# Mutating a helical minibinder against a glutaredoxin family protein

The starting design is a 90-residue minibinder, modelled with its third and fourth helices against a glutaredoxin family protein from an Actinomycetes bacterium. Every structure and outcome described here is computed, not measured.

Target sequence: MRVVSLYVGRDCHLCDIARSALGRLAEQERFVIDEIDITAVPALEAVYREWIPVVEVDRERISVYRVEEEPLLAHLRKAPLGDVTMSADPRSL

Starting design: NSRDAILRSIYEAMLKQLEGQPKARAAIKEALKNHEGMPLEQAKAAHVAIVRILRKHSKSPKLKELMKLMDDFLLVVFEEYDREKARAAQ

This is the structural model for those sequences.
């Protein structure tokens, strides 16, 4: 079962919206949401406070400020280990 | 264009709430200046700057309300970005 981490804080309107969006995606795709309140840990607040809500999978930041469905689902469908041949996208205009 | 006018209106309302706070006002004006053209990354950068200001200066209910409008505006910018990407992919 894949895990999606959602970093949130107090009084965070964008976090409320992201929580709802991620909940709806979890109805379509098999993953568990791990919601992390950064205000409980000062070190997390220092790292995340300006970017919340933050969506991470496998310690990789997928998006900030909103859930981005296509990048998230594309990441969840990759093998967690194995050959990750990334980044060469030399498309012409 | 109407998007820039809405954003400017939100920033001007924030400035009114920060009378007597010259450092906070200057930082908001700098964030507004950086919104020329209104690309997504500039909207994100302005959001960072506003979050930093609000943490340091005020927790007033009016500033919280303006922050929600700013959040909603940022989501509008995201939606416009999505439409541009979809159009370019056709």
């Amino acid at each position: 079962m894949r895990v999606v981490s959602l970093y949130v804080g107090r009084d965070c309107h964008l976090c409320d919206i992201a929580r709802s969006a991620l909940g709806r995606l979890a109805e379509q795709e098999r993953f568990v949401i791990d919601e992390i309140d950064i205000t409980a840990v000062p070190a997390l607040e220092a790292v995340y406070r300006e970017w919340i809500p933050v969506v991470e999978v496998d310690r990789e930041r997928i998006s900030v400020y909103r859930v981005e469905e296509e990048p998230l689902l594309a990441h969840l469908r990759k093998a967690p280990l194995g050959d990750v041949t990334m980044s060469a996208d030399p498309r012409s205009l | 264009n109407s998007r820039d006018a809405i954003l400017r209106s939100i920033y001007e309302a924030m400035l009114k709430q920060l009378e007597g706070q010259p450092k906070a006002r200057a930082a908001i004006k700098e964030a507004l200046k950086n919104h020329e053209g209104m690309p997504l990354e500039q909207a994100k950068a302005a959001h960072v700057a506003i979050v930093r200001i609000l943490r340091k200066h005020s927790k007033s209910p009016k500033l919280k309300e303006l922050m929600k409008l700013m959040d909603d505006f940022l989501l509008v910018v995201f939606e416009e970005y999505d439409r541009e990407k979809a159009r370019a992919a056709q």

Binder helix 3 lies against target R49, E50 and W51, while helix 4 runs past target D11, H13 and R66. Both helices reach target L14 and Y65. Each variant is made from, and compared with, the parent sequence, meaning the best design so far. Mutations always refer to the binder.

## K29E

K29, in helix 2, has no steady contact with the target. What does reversing its charge do?

The variant ranks far lower. E29 makes no steady contact either, so the contacts do not explain the drop.

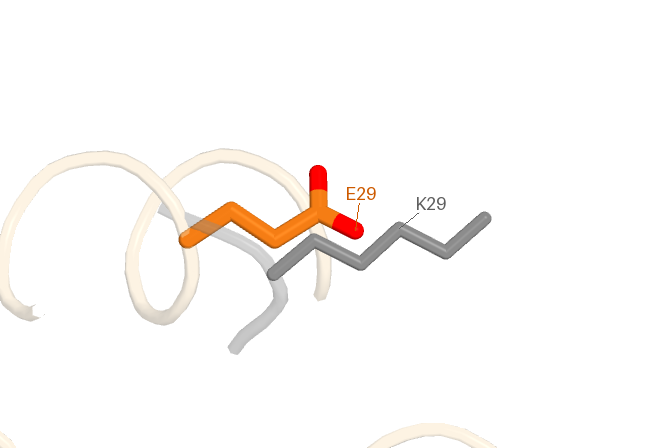
K29E with no target residue near enough to draw; close-ups show old side chains in gray, new ones in orange and target residues in blue. In every panel, a dashed line is a polar contact in that particular model; the description keeps to bonds found in a majority of the models.

## K44M, R55W, D72H and F78Q

K44 rests on target Y65, and F78 on target Y65 and R66. R55 lies against the like-charged target R49, and D72 hydrogen-bonds to target H13. How does replacing them together turn out?

The calculation strongly disfavors it and cannot place the binder with confidence. Removing a possible repulsion may count for little when an aromatic ring and a hydrogen-bonding carboxylate go too.

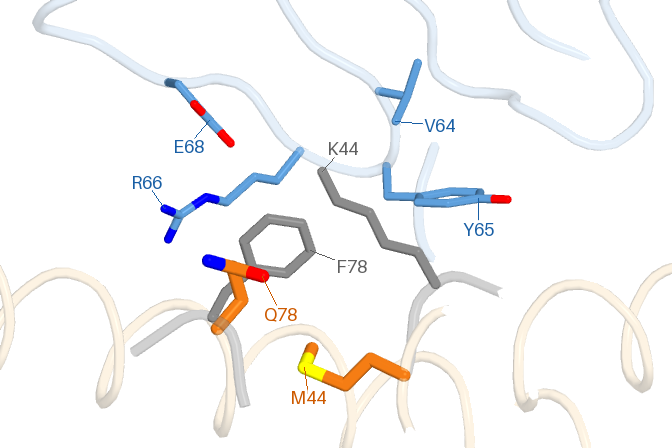
F78Q and K44M overlaid on the parent's pose, near target V64, Y65, R66 and E68.

## F78L

F78, in helix 4, covers target Y65 and R66. What happens when leucine replaces it, with no other mutation?

The modelled interface deteriorates sharply. L78 touches target R66 and forms a backbone hydrogen bond with it, but no longer reaches Y65. The binder shifts, parting H47 from target Y65 and V48 from target W51. The broad phenyl ring probably sets the binder's position in a way that the smaller leucine cannot.

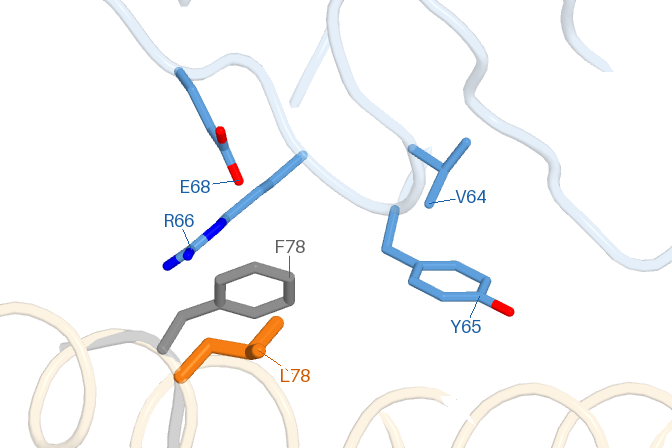
F78L beside target V64, Y65, R66 and E68.

## K44R, L74P, L75A and E79L

K44 and L74 both touch target Y65, L75 meets target L14, and E79 has no steady partner. Where does this combination rank?

It ranks much lower, with no reliable binding pose. Proline lacks the backbone NH that a helix needs, and alanine offers little nonpolar surface, so L74P and L75A are plausible causes, though neither is tested alone.

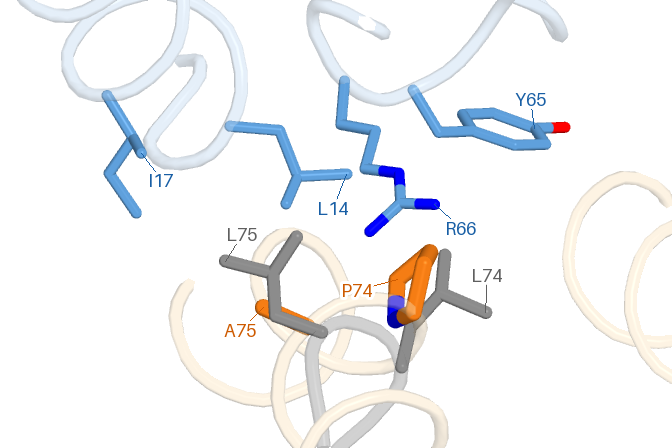
L75A and L74P overlaid on the parent's pose, near target L14, I17, Y65 and R66.

## K44A, R55E, L75E and F78Y

K44 and F78 lean on target Y65, with F78 also on R66. R55 faces target R49, and L75 touches target L14. What is the net effect?

This variant is predicted to bind far more weakly, and its placement is uncertain. E55 could in principle pair with target R49, but E75 brings a charge to a nonpolar contact and A44 gives up reach. Their separate effects are unknown.

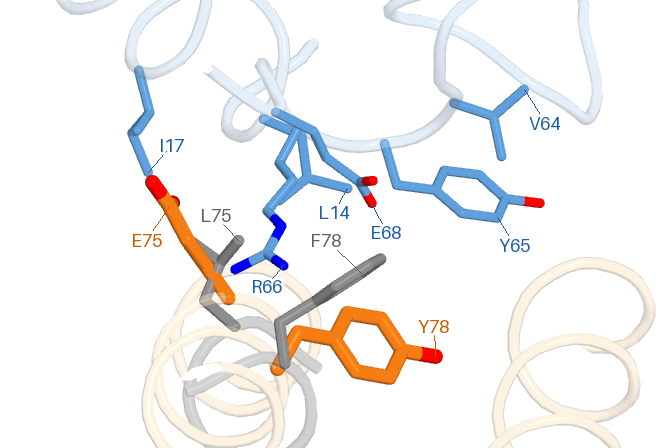
F78Y and L75E overlaid on the parent's pose, near target L14, I17, V64, Y65, R66 and E68.

## H47M, V48F, K64R and D71W

H47 contacts target L14 and Y65, and V48 target E50 and W51. K64 forms a salt bridge with target D11, while D71 sits against target H13 and L14. How do these mostly bulkier replacements fare?

They are heavily disfavored, and no dependable pose emerges. Large rings at 48 and 71 may crowd places where short side chains already reach the target.

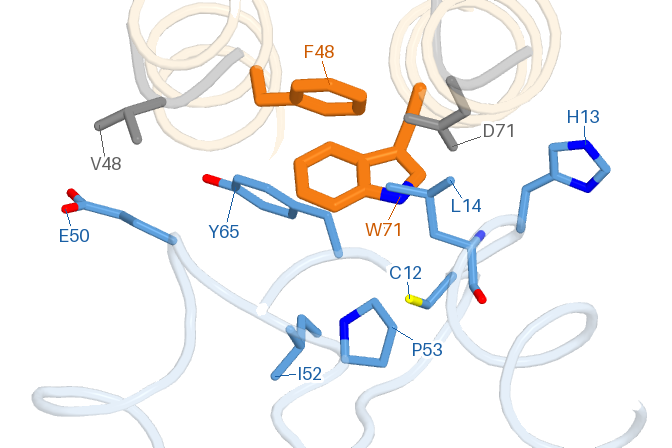
D71W and V48F overlaid on the parent's pose, near target C12, H13, L14, E50, I52, P53 and Y65.

## K44R, L74F, F78W and E79Y

K44, L74 and F78 surround target Y65, F78 also touches target R66, and E79 has no steady contact. What comes of an arginine and more aromatic surface here?

The set is predicted to be very harmful, leaving the binding mode unresolved. Aromatic rings can pack well against tyrosine, but enlarging several neighbors at once may overfill the space.

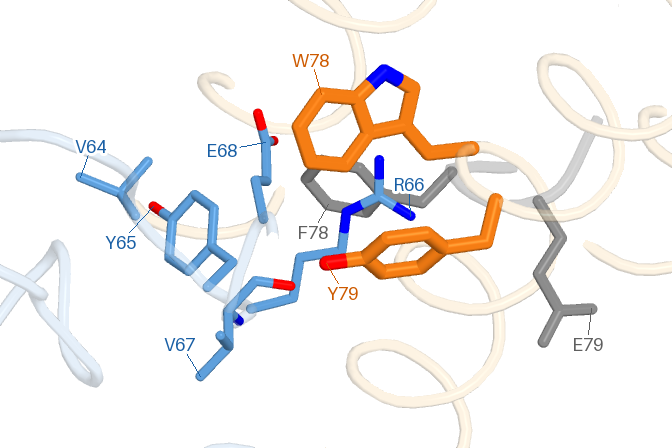
F78W and E79Y overlaid on the parent's pose, near target V64, Y65, R66, V67 and E68.

## M67K

M67, in helix 4, has no lasting contact with the target. What does a lysine do there?

The modelled interface improves, and this variant becomes the parent sequence. K67 reaches target D11, where a positive charge plausibly suits the aspartate, although the model shows packing rather than a salt bridge. D71 gains a hydrogen bond to the backbone of target H13, while K68 loses its contact with H13 and D72 its hydrogen bond.

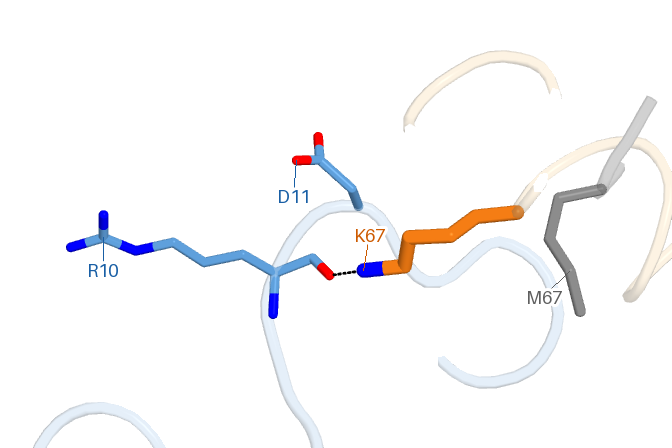
M67K beside target R10 and D11.

## V48H, R52Y, R55Y and D71V

V48 touches target E50 and W51, R52 forms a salt bridge with E50, and R55 lies against target R49. D71 contacts target H13 and L14 and bonds to the H13 backbone. How does this set compare with the parent sequence?

It falls far lower in rank, without a trustworthy pose. Tyrosine cannot supply the salt bridge, nor valine the side-chain hydrogen bond, and either loss could contribute.

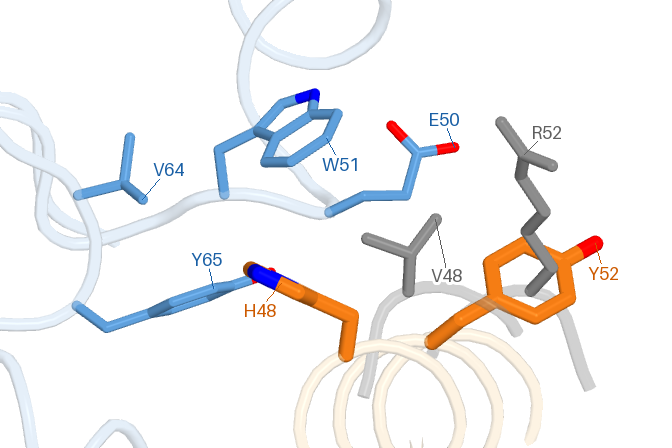
V48H and R52Y overlaid on the parent's pose, near target E50, W51, V64 and Y65.

## R55N, D72M, L74M and L75E

R55 adjoins target R49, and D72 now only grazes target H13. L74 rests on target Y65, and L75 on target L14 and I17. What follows from exchanging them?

Predicted binding is much weaker, and the binder finds no clear position. As in the earlier variant with L75E, a carboxylate against nonpolar side chains is a likely burden, but other mutations accompany it both times.

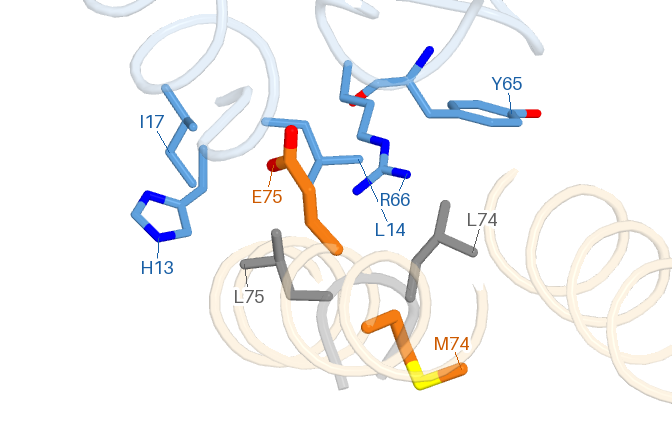
L75E and L74M overlaid on the parent's pose, near target H13, L14, I17, Y65 and R66.

## K44Y, K68R, D71F and D82I

K44 touches target Y65, and K68 currently has no steady partner. D71 meets target H13 and L14, and D82 forms a salt bridge with target R66. How does the calculation judge these replacements?

It disfavors them by a wide margin and yields no convincing complex. Nonpolar residues at 71 and 82 cannot keep the hydrogen bond to target H13 or the pairing with R66, which may explain part of the decline.

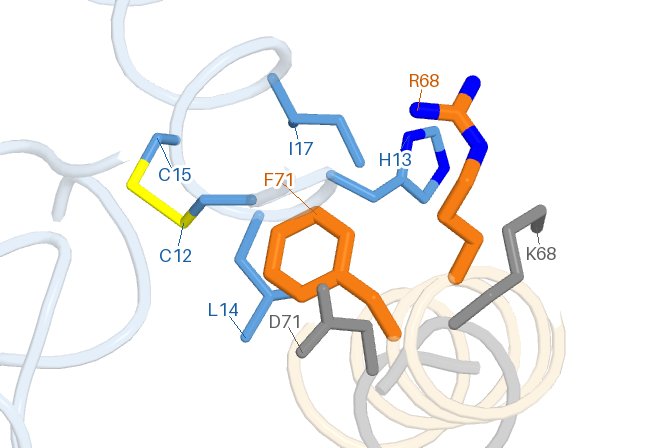
D71F and K68R overlaid on the parent's pose, near target C12, H13, L14, C15 and I17.

## S2L, A45E, P61K and Y81D

S2 in helix 1, A45 in helix 3 and P61 in helix 4 make no steady target contact, and Y81 just brushes target R66. What effect do these peripheral mutations have?

The variant ranks higher and takes over as the parent sequence. None of the new residues holds a steady contact. However, K68 and D72 regain their interactions with target H13 and L75 reaches target R66, while D71 loses its bond to the H13 backbone. The benefit seems indirect, perhaps a small adjustment of helix 4, and cannot be assigned to one mutation.

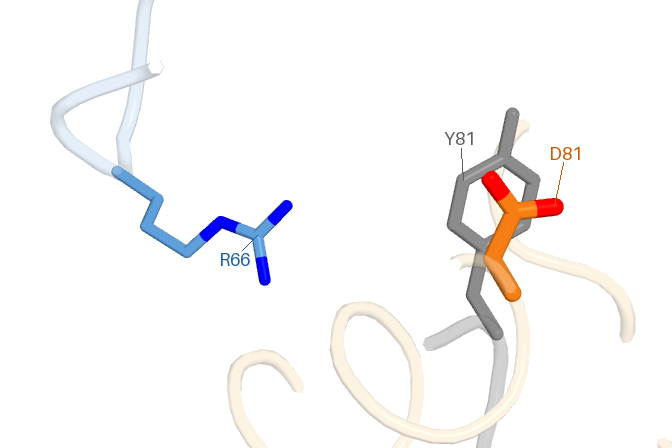
Y81D beside target R66.

## A49V, L69R, M70F and R83E

A49 in helix 3, and L69, M70 and R83 in helix 4, all lack steady target contacts. What does changing them do?

The result is predicted to bind more tightly and is the new parent sequence. The replacements also make no steady contact, but H47 now packs against target L14 and hydrogen-bonds to target Y65. Altered packing within the binder may position that histidine better, though the responsible mutation is unknown.

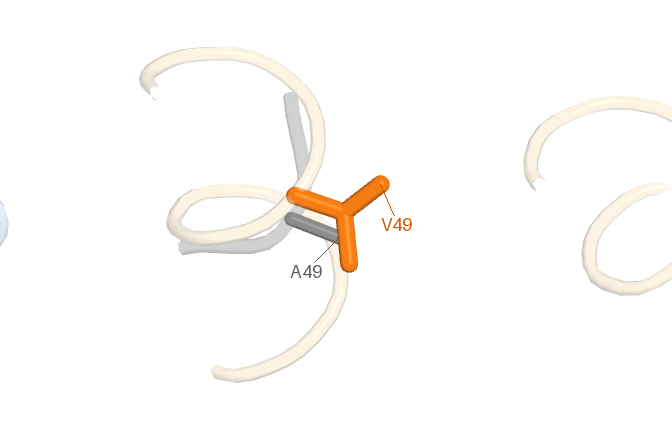
A49V, with no target residue near enough to draw.

## R52E, D72A, L74M and F78L

R52 pairs with target E50, and D72 hydrogen-bonds to target H13. L74 and F78 lie on target Y65, with F78 also on R66. How does this variant fare?

The modelled interface deteriorates severely, and no pose is credible. R52E would set like charges together, and D72A removes a hydrogen-bonding group. F78L, already very harmful alone in the earlier prediction, probably contributes too.

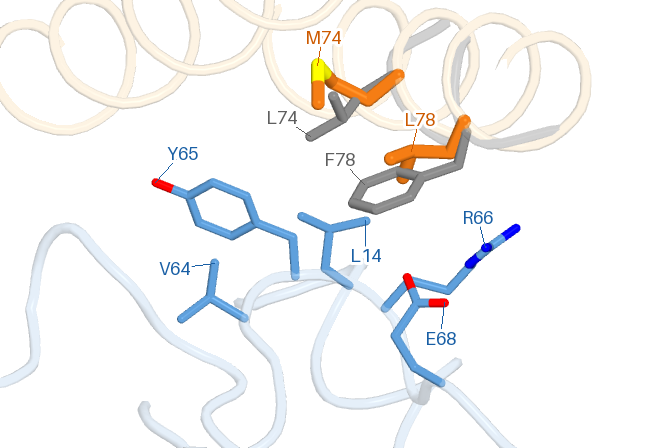
F78L and L74M overlaid on the parent's pose, near target L14, V64, Y65, R66 and E68.

## K44G

K44, in helix 3, lies against target Y65. What happens without its side chain?

This single mutation is predicted to be very harmful. G44 hardly reaches target Y65, and L75 loses contact with target R66. D82 moves away from the like-charged target E68, evidently without compensating. Lysine's hydrocarbon stem probably provides useful packing on the ring, and glycine may also loosen the helix.

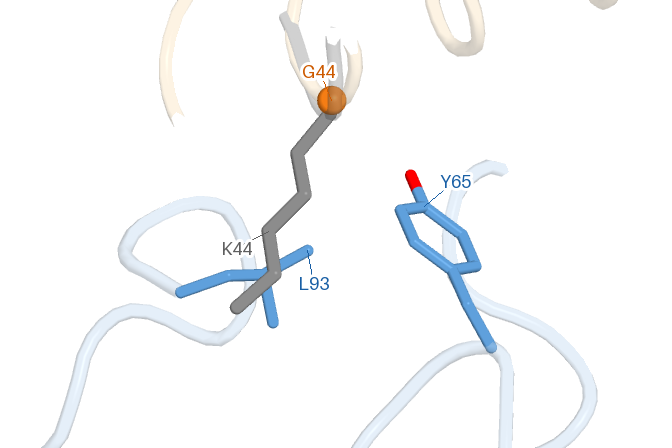
K44G beside target Y65 and L93.

## Y11L, Q21D, K61E and F73W

Y11 in helix 1, Q21 in a loop, and K61 and F73 in helix 4 have no steady target partners. Where does replacing them leave the design?

It ranks about the same, so the set is predicted to be harmless, and the parent sequence is kept. The new residues make no steady contacts either, consistent with an undisturbed interface.

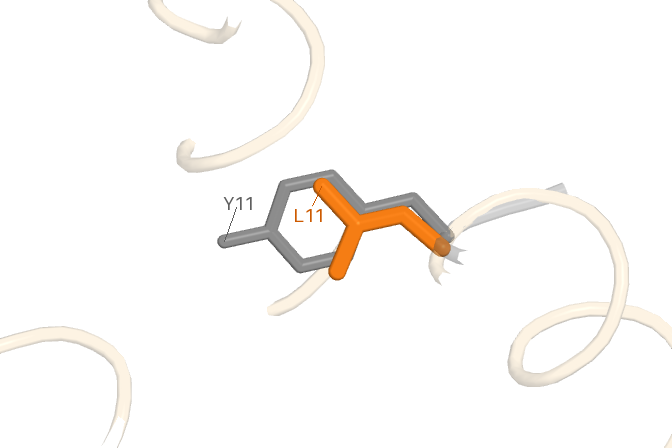
Y11L, with no target residue near enough to draw.

## What the predictions favor against this target

The best design carries S2L, A45E, A49V, P61K, M67K, L69R, M70F, Y81D and R83E. It ranks far higher than the starting design, and its interface is confidently modelled.

Final design: NLRDAILRSIYEAMLKQLEGQPKARAAIKEALKNHEGMPLEQAKEAHVVIVRILRKHSKSKKLKELKKRFDDFLLVVFEEDDEEKARAAQ

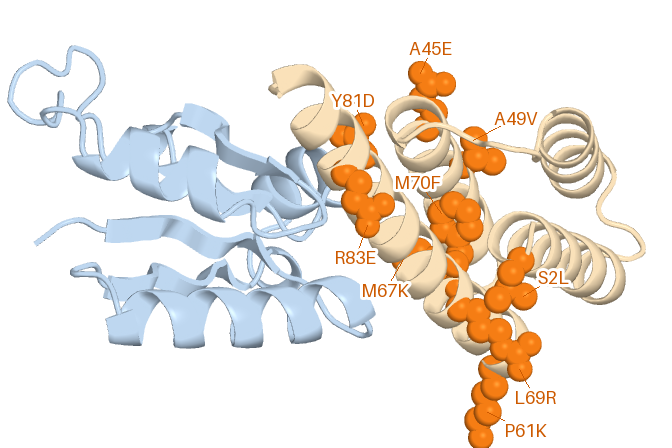
The final complex, with the target in pale blue, the binder in pale orange and side chains that differ from the start as orange spheres.

The predictions favor close packing around target Y65, supplied by the binder's K44, H47, L74 and F78, with H47 adding a hydrogen bond. Single mutations give the clearest evidence, supporting a long side chain at 44 and phenylalanine over leucine at 78. Nearby, nonpolar L75 covers target L14 and I17, and the compact V48 and V51 fit against target E50, with V48 also on W51.

Around this center, the favored design has complementary polar partners: R52 for target E50, K64 for target D11, D82 for target R66, and D71, D72 and K68 around target H13. Their individual importance is less certain, since they are only mutated in groups. Lysine at 67 is predicted to be helpful, although its contact with target D11 does not persist in the final model.

The calculations argue against replacing several contact residues at once, which fares badly every time. Likely hazards include proline or glycine in the contacting helices, a charge at 75, and bulky rings at 48 or 71. The predicted gains come from positions with little or no previous target contact, though K29E shows that even these can be costly. What is favored is keeping the existing contact residues and adjusting the helices around them.